Interviewer: The target is an MPN domain-containing protein from a Deltaproteobacteria bacterium.

Target sequence: MVIGIYLSTLELMRDLKISSYVLDMMLRHAEREYPNEACGIVIGPKTKRVALGVFPVKNIQDELHARDPQRYPRQAKTAYQMDPKEVKVVEKEAESKAFEPKLFYHSHPDHAVYFSDEDKAMACPWGEPSYPEVGHVVISVEQGKARAASEFYWNSMTKTFEERKLR

Starting nanobody, numbered sequentially: EVQLVESGGGLVQAGGSLRLFCAASGFTVSTYDVAWLRQAPGKRREWVALIKPDGSLKYADSVKDRFTISRDNAKNTVSLQMNSLKPEDTAIYFCARYDPGGNLLWGQGTQVTVSS

A model of the two together, with the target as the first chain:
């Protein structure tokens, strides 16, 4: 008996492995940064579809806001910008191991998990992602506790982001 | 410290031309996606032109065939030649670098005003 929605298995395959340990590391980082947005990068082998190394990255949004509030009107409670110096350190670490970025993550303090228009604009500065193979994990942190997380990943056939619930 | 400084903006009549320059420091322009963005009053920031490390170019439909992005690796600059300017091209133009992690690093911008 078949009940439900017929979907192409090729169109629904998201096979990047994210262990509960890797997920929990992202969740704990998000809780530590509450009420600010946390952000970071997860790296893994170029040759395998697995996310292994979690790298918390400093959110410099408040520093940017303080320096230029007209350009950066939002603060770290509702926005993030990864510190470029720390991103470069993660890139060097990945290169030294033949690893690559697998996930970018950030948190939404006191808001639900969703991939906002702002998140899409940041991921797709040219109408399509600059990193189409890298998933975006969004973590909801409510009152200092991580409550939900999903991965949003690019489907190049439909040219849309699709959601995979992680917690 | 990574910095992007835009220049070359100004007031120009419709049909005219203007060339913008982006001076980069703290990184090599040929190793990143570098783009021109613009933001008109009351509107969202939008991209207009992109040059990738491999030299490939991409343009928004609204500026295609009128704008040309180029890169000078010796001077570590990116420029935007804007021809056949229209009043709707009026905006602050920003030079931006796209980082891993989904960030845009961008400069202070340069104002372009196209009068009828």
């Amino acid at each position: 008996m078949v009940i439900g929605i017929y979907l192409s298995t090729l169109e629904l395959m998201r096979d990047l492995k994210i262990s509960s340990y890797v997920l929990d590391m992202m969740l704990r980082h998000a809780e530590r940064e509450y009420p600010n947005e946390a952000c970071g990068i997860v790296i893994g082998p170029k040759t395998k579809r697995v996310a292994l190394g979690v790298f918390p990255v400093k959110n410099i949004q408040d520093e940017l806001h303080a320096r230029d509030p007209q350009r950066y009107p939002r603060q770290a409670k509702t926005a993030y910008q990864m510190d470029p110096k720390e991103v470069k350190v993660v890139e060097k670490e990945a290169e030294s191991k033949a690893f690559e970025p697998k996930l970018f993550y950030h948190s939404h303090p006191d808001h639900a998990v969703y991939f906002s228009d702002e998140d899409k604009a940041m991921a797709c500065p040219w109408g399509e992602p600059s990193y189409p193979e890298v998933g975006h994990v969004v973590i909801s942190v409510e009152q200092g506790k991580a409550r939900a997380a999903s991965e949003f990943y690019w489907n190049s056939m439909t040219k849309t982001f699709e959601e995979r619930k992680l917690r | 410290e990574v910095q992007l400084v835009e220049s070359g903006g100004g007031l120009v009549q419709a049909g005219g031309s203007l060339r913008l320059f982006c001076a980069a420091s703290g990184f090599t322009v040929s190793t990143y996606d570098v783009a021109w963005l613009r933001q008109a009053p009351g509107k969202r920031r939008e991209w207009v032109a992109l040059i990738k490390p491999d030299g490939s170019l991409k343009y928004a439909d609204s500026v295609k065939d009128r704008f040309t992005i180029s890169r000078d690796n010796a001077k570590n600059t990116v420029s935007l030649q804007m021809n056949s300017l229209k009043p709707e091209d009026t905006a602050i133009y920003f030079c931006a670098r796209y980082d891993p992690g989904g960030n845009l690093l961008w400069g202070q911008g340069t104002q372009v005003t196209v009068s009828s």

Designer: All structures and binding effects here are predictions; none are measured.

Interviewer: The first step is Y98V/G102D, in the binder's CDR3. What happens?

Designer: The pair is disfavored by the calculation and dropped. Tyr98 hydrogen-bonds to the target's Met122 and Ala123 backbone and packs against Pro125, Trp126, Ser130 and Tyr131. Val98 keeps no stable contact, Asp102 only grazes the target, and the pose shifts.

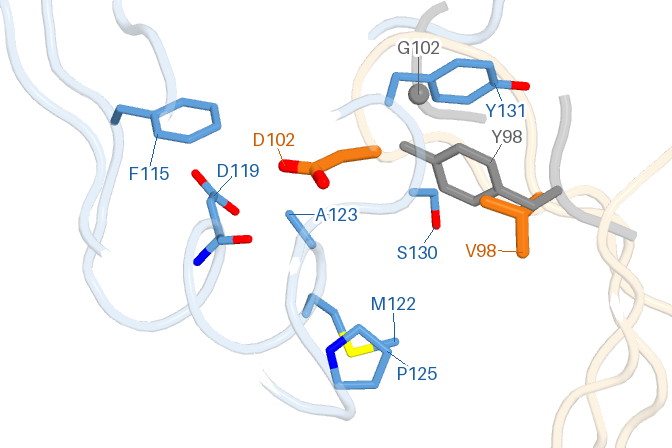
Y98V/G102D near target Met122, Ala123 and Tyr131, with old side chains gray, new ones orange and target residues blue. In every panel, a dashed line is a polar contact in that particular model; the text goes by what most predictions agree on, which may be fewer bonds.

Interviewer: What about Y98F?

Designer: Predicted binding is essentially unchanged, so the starting design stays. Phenylalanine still meets the target's Pro125 and Ser130 in a shifted pose, but loses the hydrogen bonds, which suggests they are dispensable here.

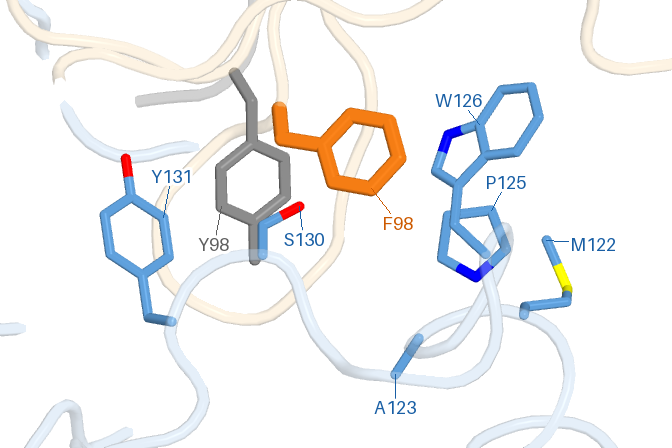
Y98F with target Pro125, Trp126 and Ser130.

Interviewer: And Y98V/P100W?

Designer: The modelled interaction gets stronger, making this the best design so far. Pro100 touches the target's Val87, Phe104 and Tyr131. With the pose shifted, Trp100 covers a broader, largely hydrophobic patch including Ile41, Val90, Ala94, Pro101 and Phe104, and its backbone bonds to Glu91. Val98 makes a backbone hydrogen bond to target Tyr131. The large ring plausibly helps, though neither substitution is tested alone.

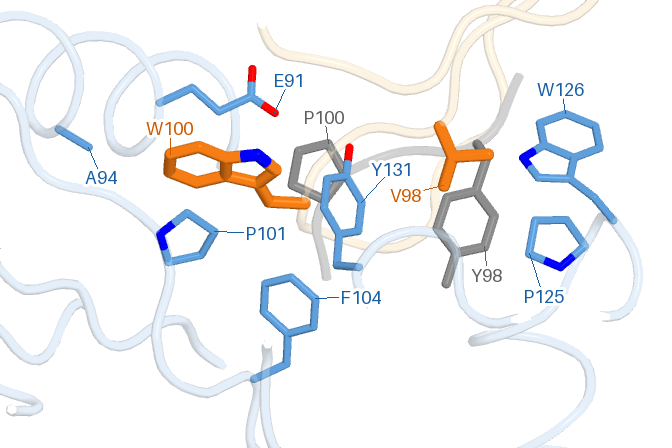
Y98V/P100W with target Glu91, Phe104, Trp126 and Tyr131.

Interviewer: From there, G101V/L104F in CDR3?

Designer: That is predicted to impair binding greatly, and is discarded. Gly101 only brushes the target's Met82 and Val87; valine packs against both, plus Ile41 and Phe104. The binder's new Phe104 adds target Pro125 to its Trp126 contact. But the salt bridge from binder Arg97 to target Glu91 disappears, so the extra bulk may displace the loop.

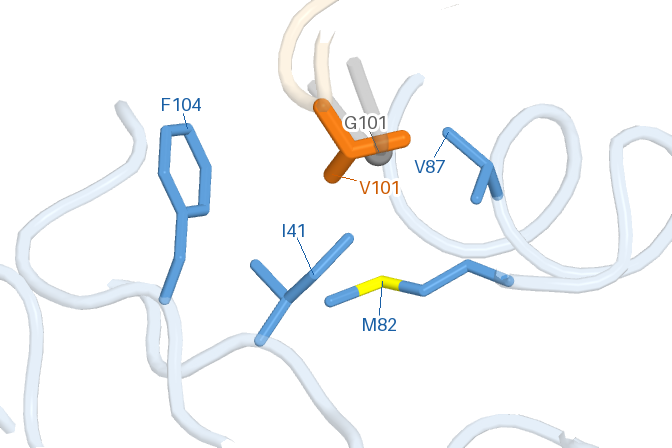
G101V with target Ile41, Met82, Val87 and Phe104.

Interviewer: What does L104R do?

Designer: It leaves expected affinity about level and isn't kept. Arginine trades leucine's contact with target Trp126 for one with Pro125, perhaps through its hydrocarbon stem.

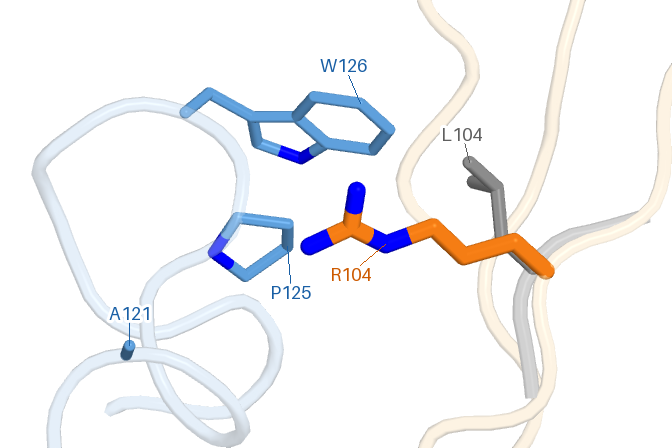
L104R with target Pro125 and Trp126.

Interviewer: Next is R97H/G101L, both in CDR3.

Designer: The calculation strongly disfavors it, so it is set aside. No reliable pose emerges, leaving no new contacts to interpret. Removing the arginine that pairs with target Glu91 could matter, as could enlarging the glycine.

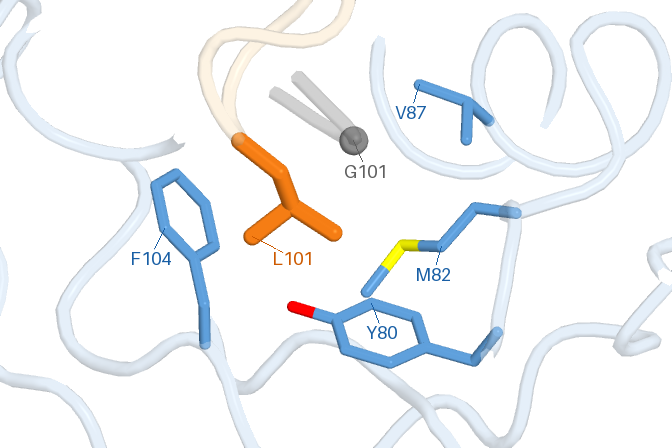
G101L with target Met82, Val87 and Phe104.

Interviewer: Over in CDR1, Y32H?

Designer: Predicted binding hardly moves, and tyrosine stays. Tyr32 rests against target Tyr131, whereas the smaller histidine only skims it and Glu91. That packing apparently contributes little.

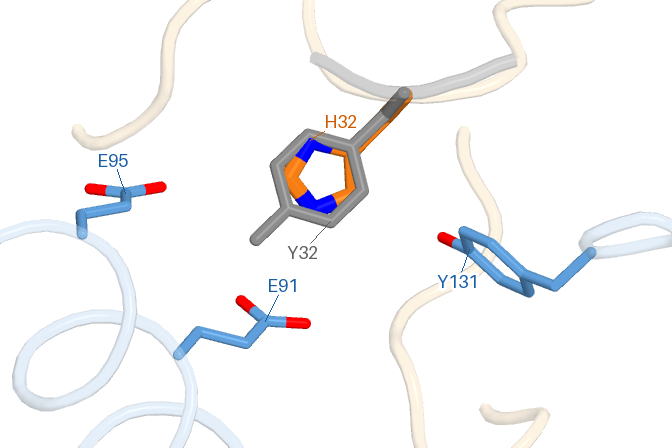
Y32H with target Glu91 and Tyr131.

Interviewer: How about Y32L/G101I?

Designer: This is expected to reduce affinity sharply, and is dropped. Leu32 makes only glancing contact, while Ile101 packs against the target's Met82 and Phe104. The backbone hydrogen bonds from binder Val98 and Trp100 both vanish. Since histidine also loosens contact at 32 without a penalty, I suspect the bulk at 101.

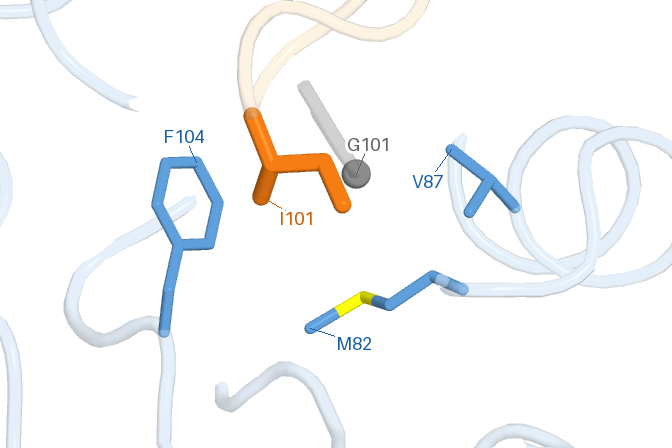
G101I with target Met82, Val87 and Phe104.

Interviewer: What comes of D33A, in CDR1?

Designer: The modelled interaction gets much stronger, and this becomes the best design so far. Asp33 lies against target Ser130. Alanine keeps that contact, adds Tyr131 and hydrogen-bonds to it through its own backbone. Binder Pro53 also reaches that tyrosine. A small, uncharged side chain probably lets the loop settle closer without the cost of burying a carboxylate.

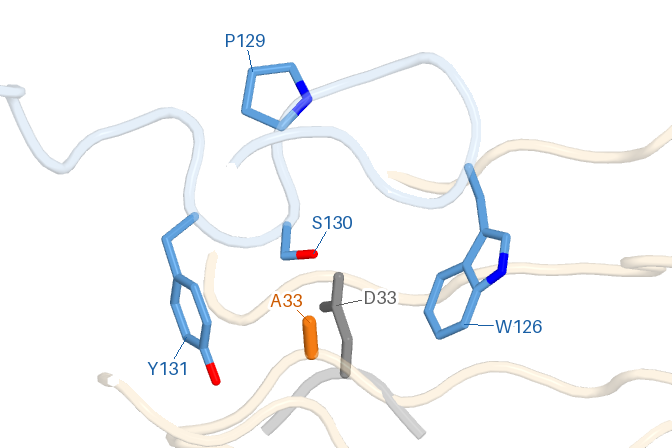
D33A with target Trp126, Ser130 and Tyr131.

Interviewer: On that background, G101K/L104K?

Designer: It is predicted to impair binding severely and goes no further. The pose is too uncertain to show what replaces the contacts with target Met82, Val87 and Trp126. Lysines may suit those hydrophobic surroundings poorly.

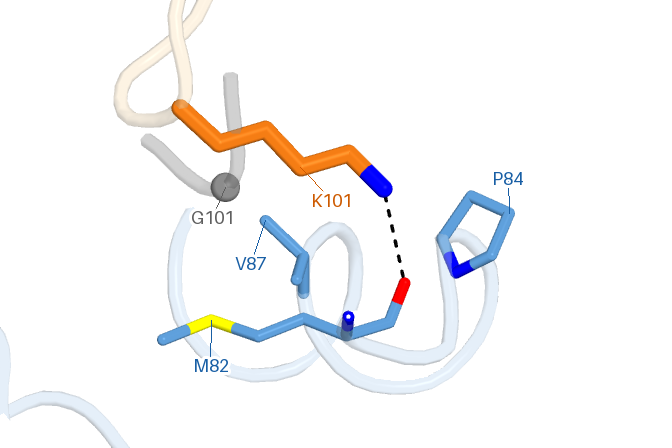
G101K with target Met82, Pro84 and Val87.

Interviewer: And P53R, in CDR2?

Designer: The calculation is indifferent, so proline remains. Arginine preserves the packing on target Tyr131 and adds salt bridges to Glu100 and Glu133. Competition from water may cancel their benefit.

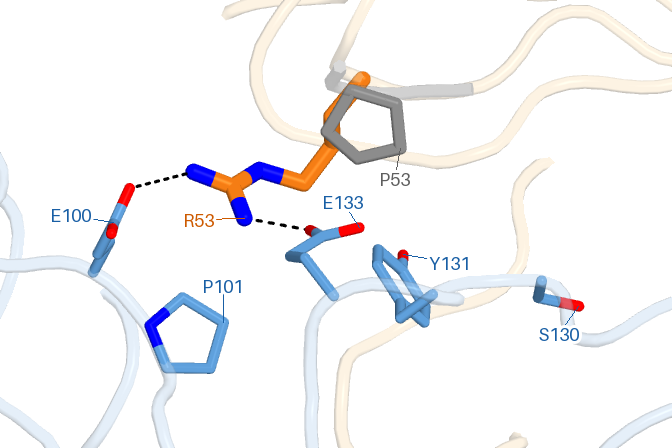
P53R with target Glu100, Tyr131 and Glu133.

Interviewer: What about L104R again, now with Ala33 present?

Designer: This time the modelled interaction gets weaker, and leucine stays. Arginine only grazes the target's Pro125 and Trp126, while binder Val98 loses its packing on Ser130 and Tyr131. A substitution's effect can depend on the rest of the design.

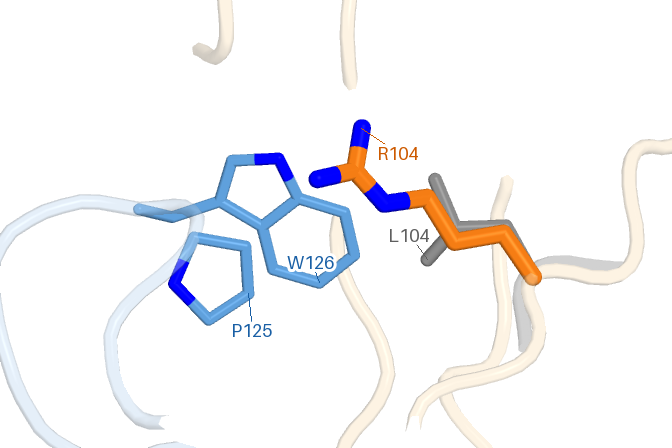
L104R with target Pro125 and Trp126.

Interviewer: Then V34T/V98Q, in CDR1 and CDR3?

Designer: The pair is expected to enhance affinity and is carried forward as the best design so far. Gln98 retains valine's backbone bond to target Tyr131 and its packing on Trp126, and adds hydrogen bonds to Ser130 and the Met122 backbone. Thr34 just brushes Trp126, where valine has no lasting contact. Binder Lys58 also gains a salt bridge to target Glu128. Glutamine's amide seems suited to this loop's polar groups, but its share isn't isolated.

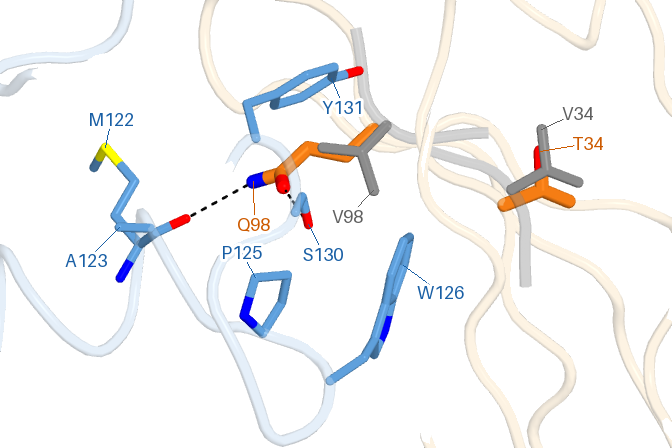
V34T/V98Q with target Met122, Trp126, Ser130 and Tyr131.

Interviewer: A33D/Q98Y restores two starting residues. How does it fare?

Designer: The calculation heavily disfavors it, and it is discarded. Asp33 hydrogen-bonds to target Trp126 but loses alanine's bond to Tyr131. Tyr98 lacks glutamine's bonds to target Met122 and Ser130. The result fits the earlier preference for alanine, though both substitutions may contribute.

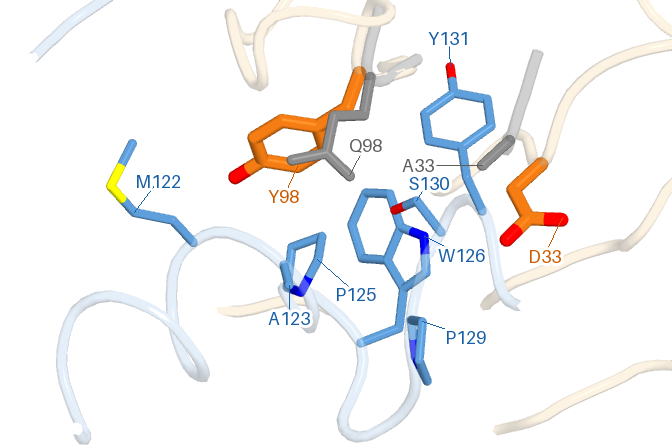
A33D/Q98Y with target Met122, Trp126, Ser130 and Tyr131.

Interviewer: And Y32N/A33R?

Designer: Expected affinity falls steeply, so neither is kept. Tyr32 by now hydrogen-bonds to target Glu91, and asparagine makes no consistent contact. Arg33 reaches the target's Ser130 and Pro132 but gives up Tyr131, as does binder Pro53. The long side chain may hold the surfaces apart.

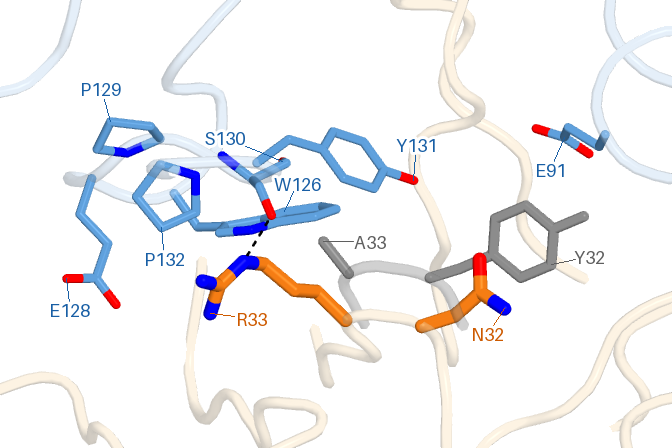
Y32N/A33R with target Glu91, Ser130, Tyr131 and Pro132.

Interviewer: What does L50N do in CDR2?

Designer: It makes no real difference to predicted binding, and leucine is retained. Both residues pack against target Trp126, so this position seems to tolerate a polar side chain of similar size.

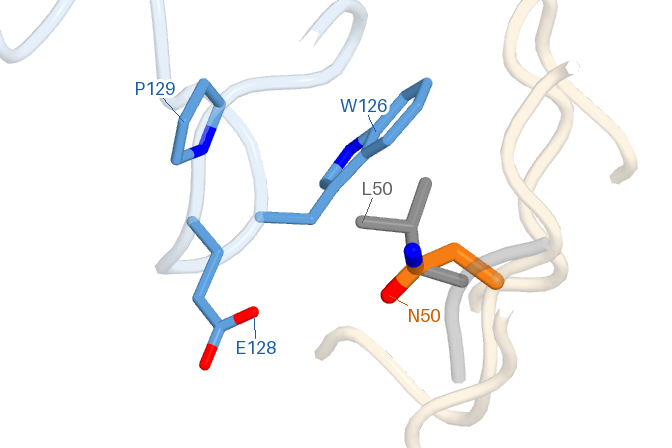
L50N with target Trp126, Glu128 and Pro129.

Interviewer: And A33Y?

Designer: The modelled interaction gets far weaker, and alanine stays. Tyrosine packs against the target's Trp126, Pro129 and Ser130, but the backbone bond to Tyr131 goes, along with contacts from binder Trp47, Lys52 and Pro53. This single substitution supports the idea that position 33 has little room.

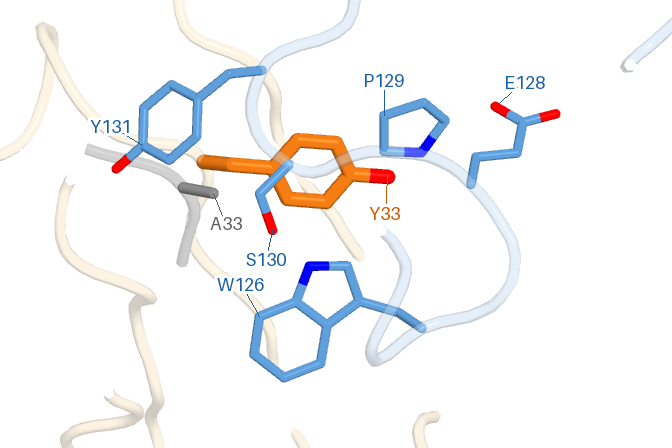
A33Y with target Trp126, Pro129, Ser130 and Tyr131.

Interviewer: Which design is best overall?

Designer: The one carrying D33A/V34T/Y98Q/P100W. It has a confidently modelled interface and is predicted to bind far better than the start.

Final sequence: EVQLVESGGGLVQAGGSLRLFCAASGFTVSTYATAWLRQAPGKRREWVALIKPDGSLKYADSVKDRFTISRDNAKNTVSLQMNSLKPEDTAIYFCARQDWGGNLLWGQGTQVTVSS

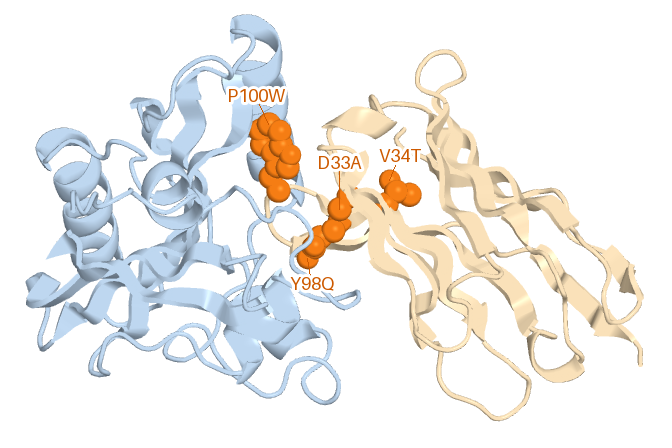
The final complex, with the target pale blue, the binder pale orange and side chains that differ from the start as orange spheres.

Interviewer: What does this target want from a binder?

Designer: The predictions favor a close fit around the target loop from Pro125 to Tyr131. Its Trp126 is surrounded by binder Ala35, Leu37, Trp47, Leu50, Ala96 and Leu104, and its Glu128 pairs with Lys52 and Lys58.

On the binder, they favor tiny alanine at 33, with its backbone bonded to target Tyr131. They also favor glutamine at 98 for hydrogen bonding and tryptophan at 100 for the hydrophobic patch around target Phe104, though each arrives with another substitution.

They argue against large or charged residues at 33, and against arginine at 104 once Ala33 is present. Glycine looks safest at 101: every replacement, always part of a pair, is strongly disfavored. Extra packing or salt bridges alone don't ensure stronger predicted binding, especially when backbone hydrogen bonds are lost.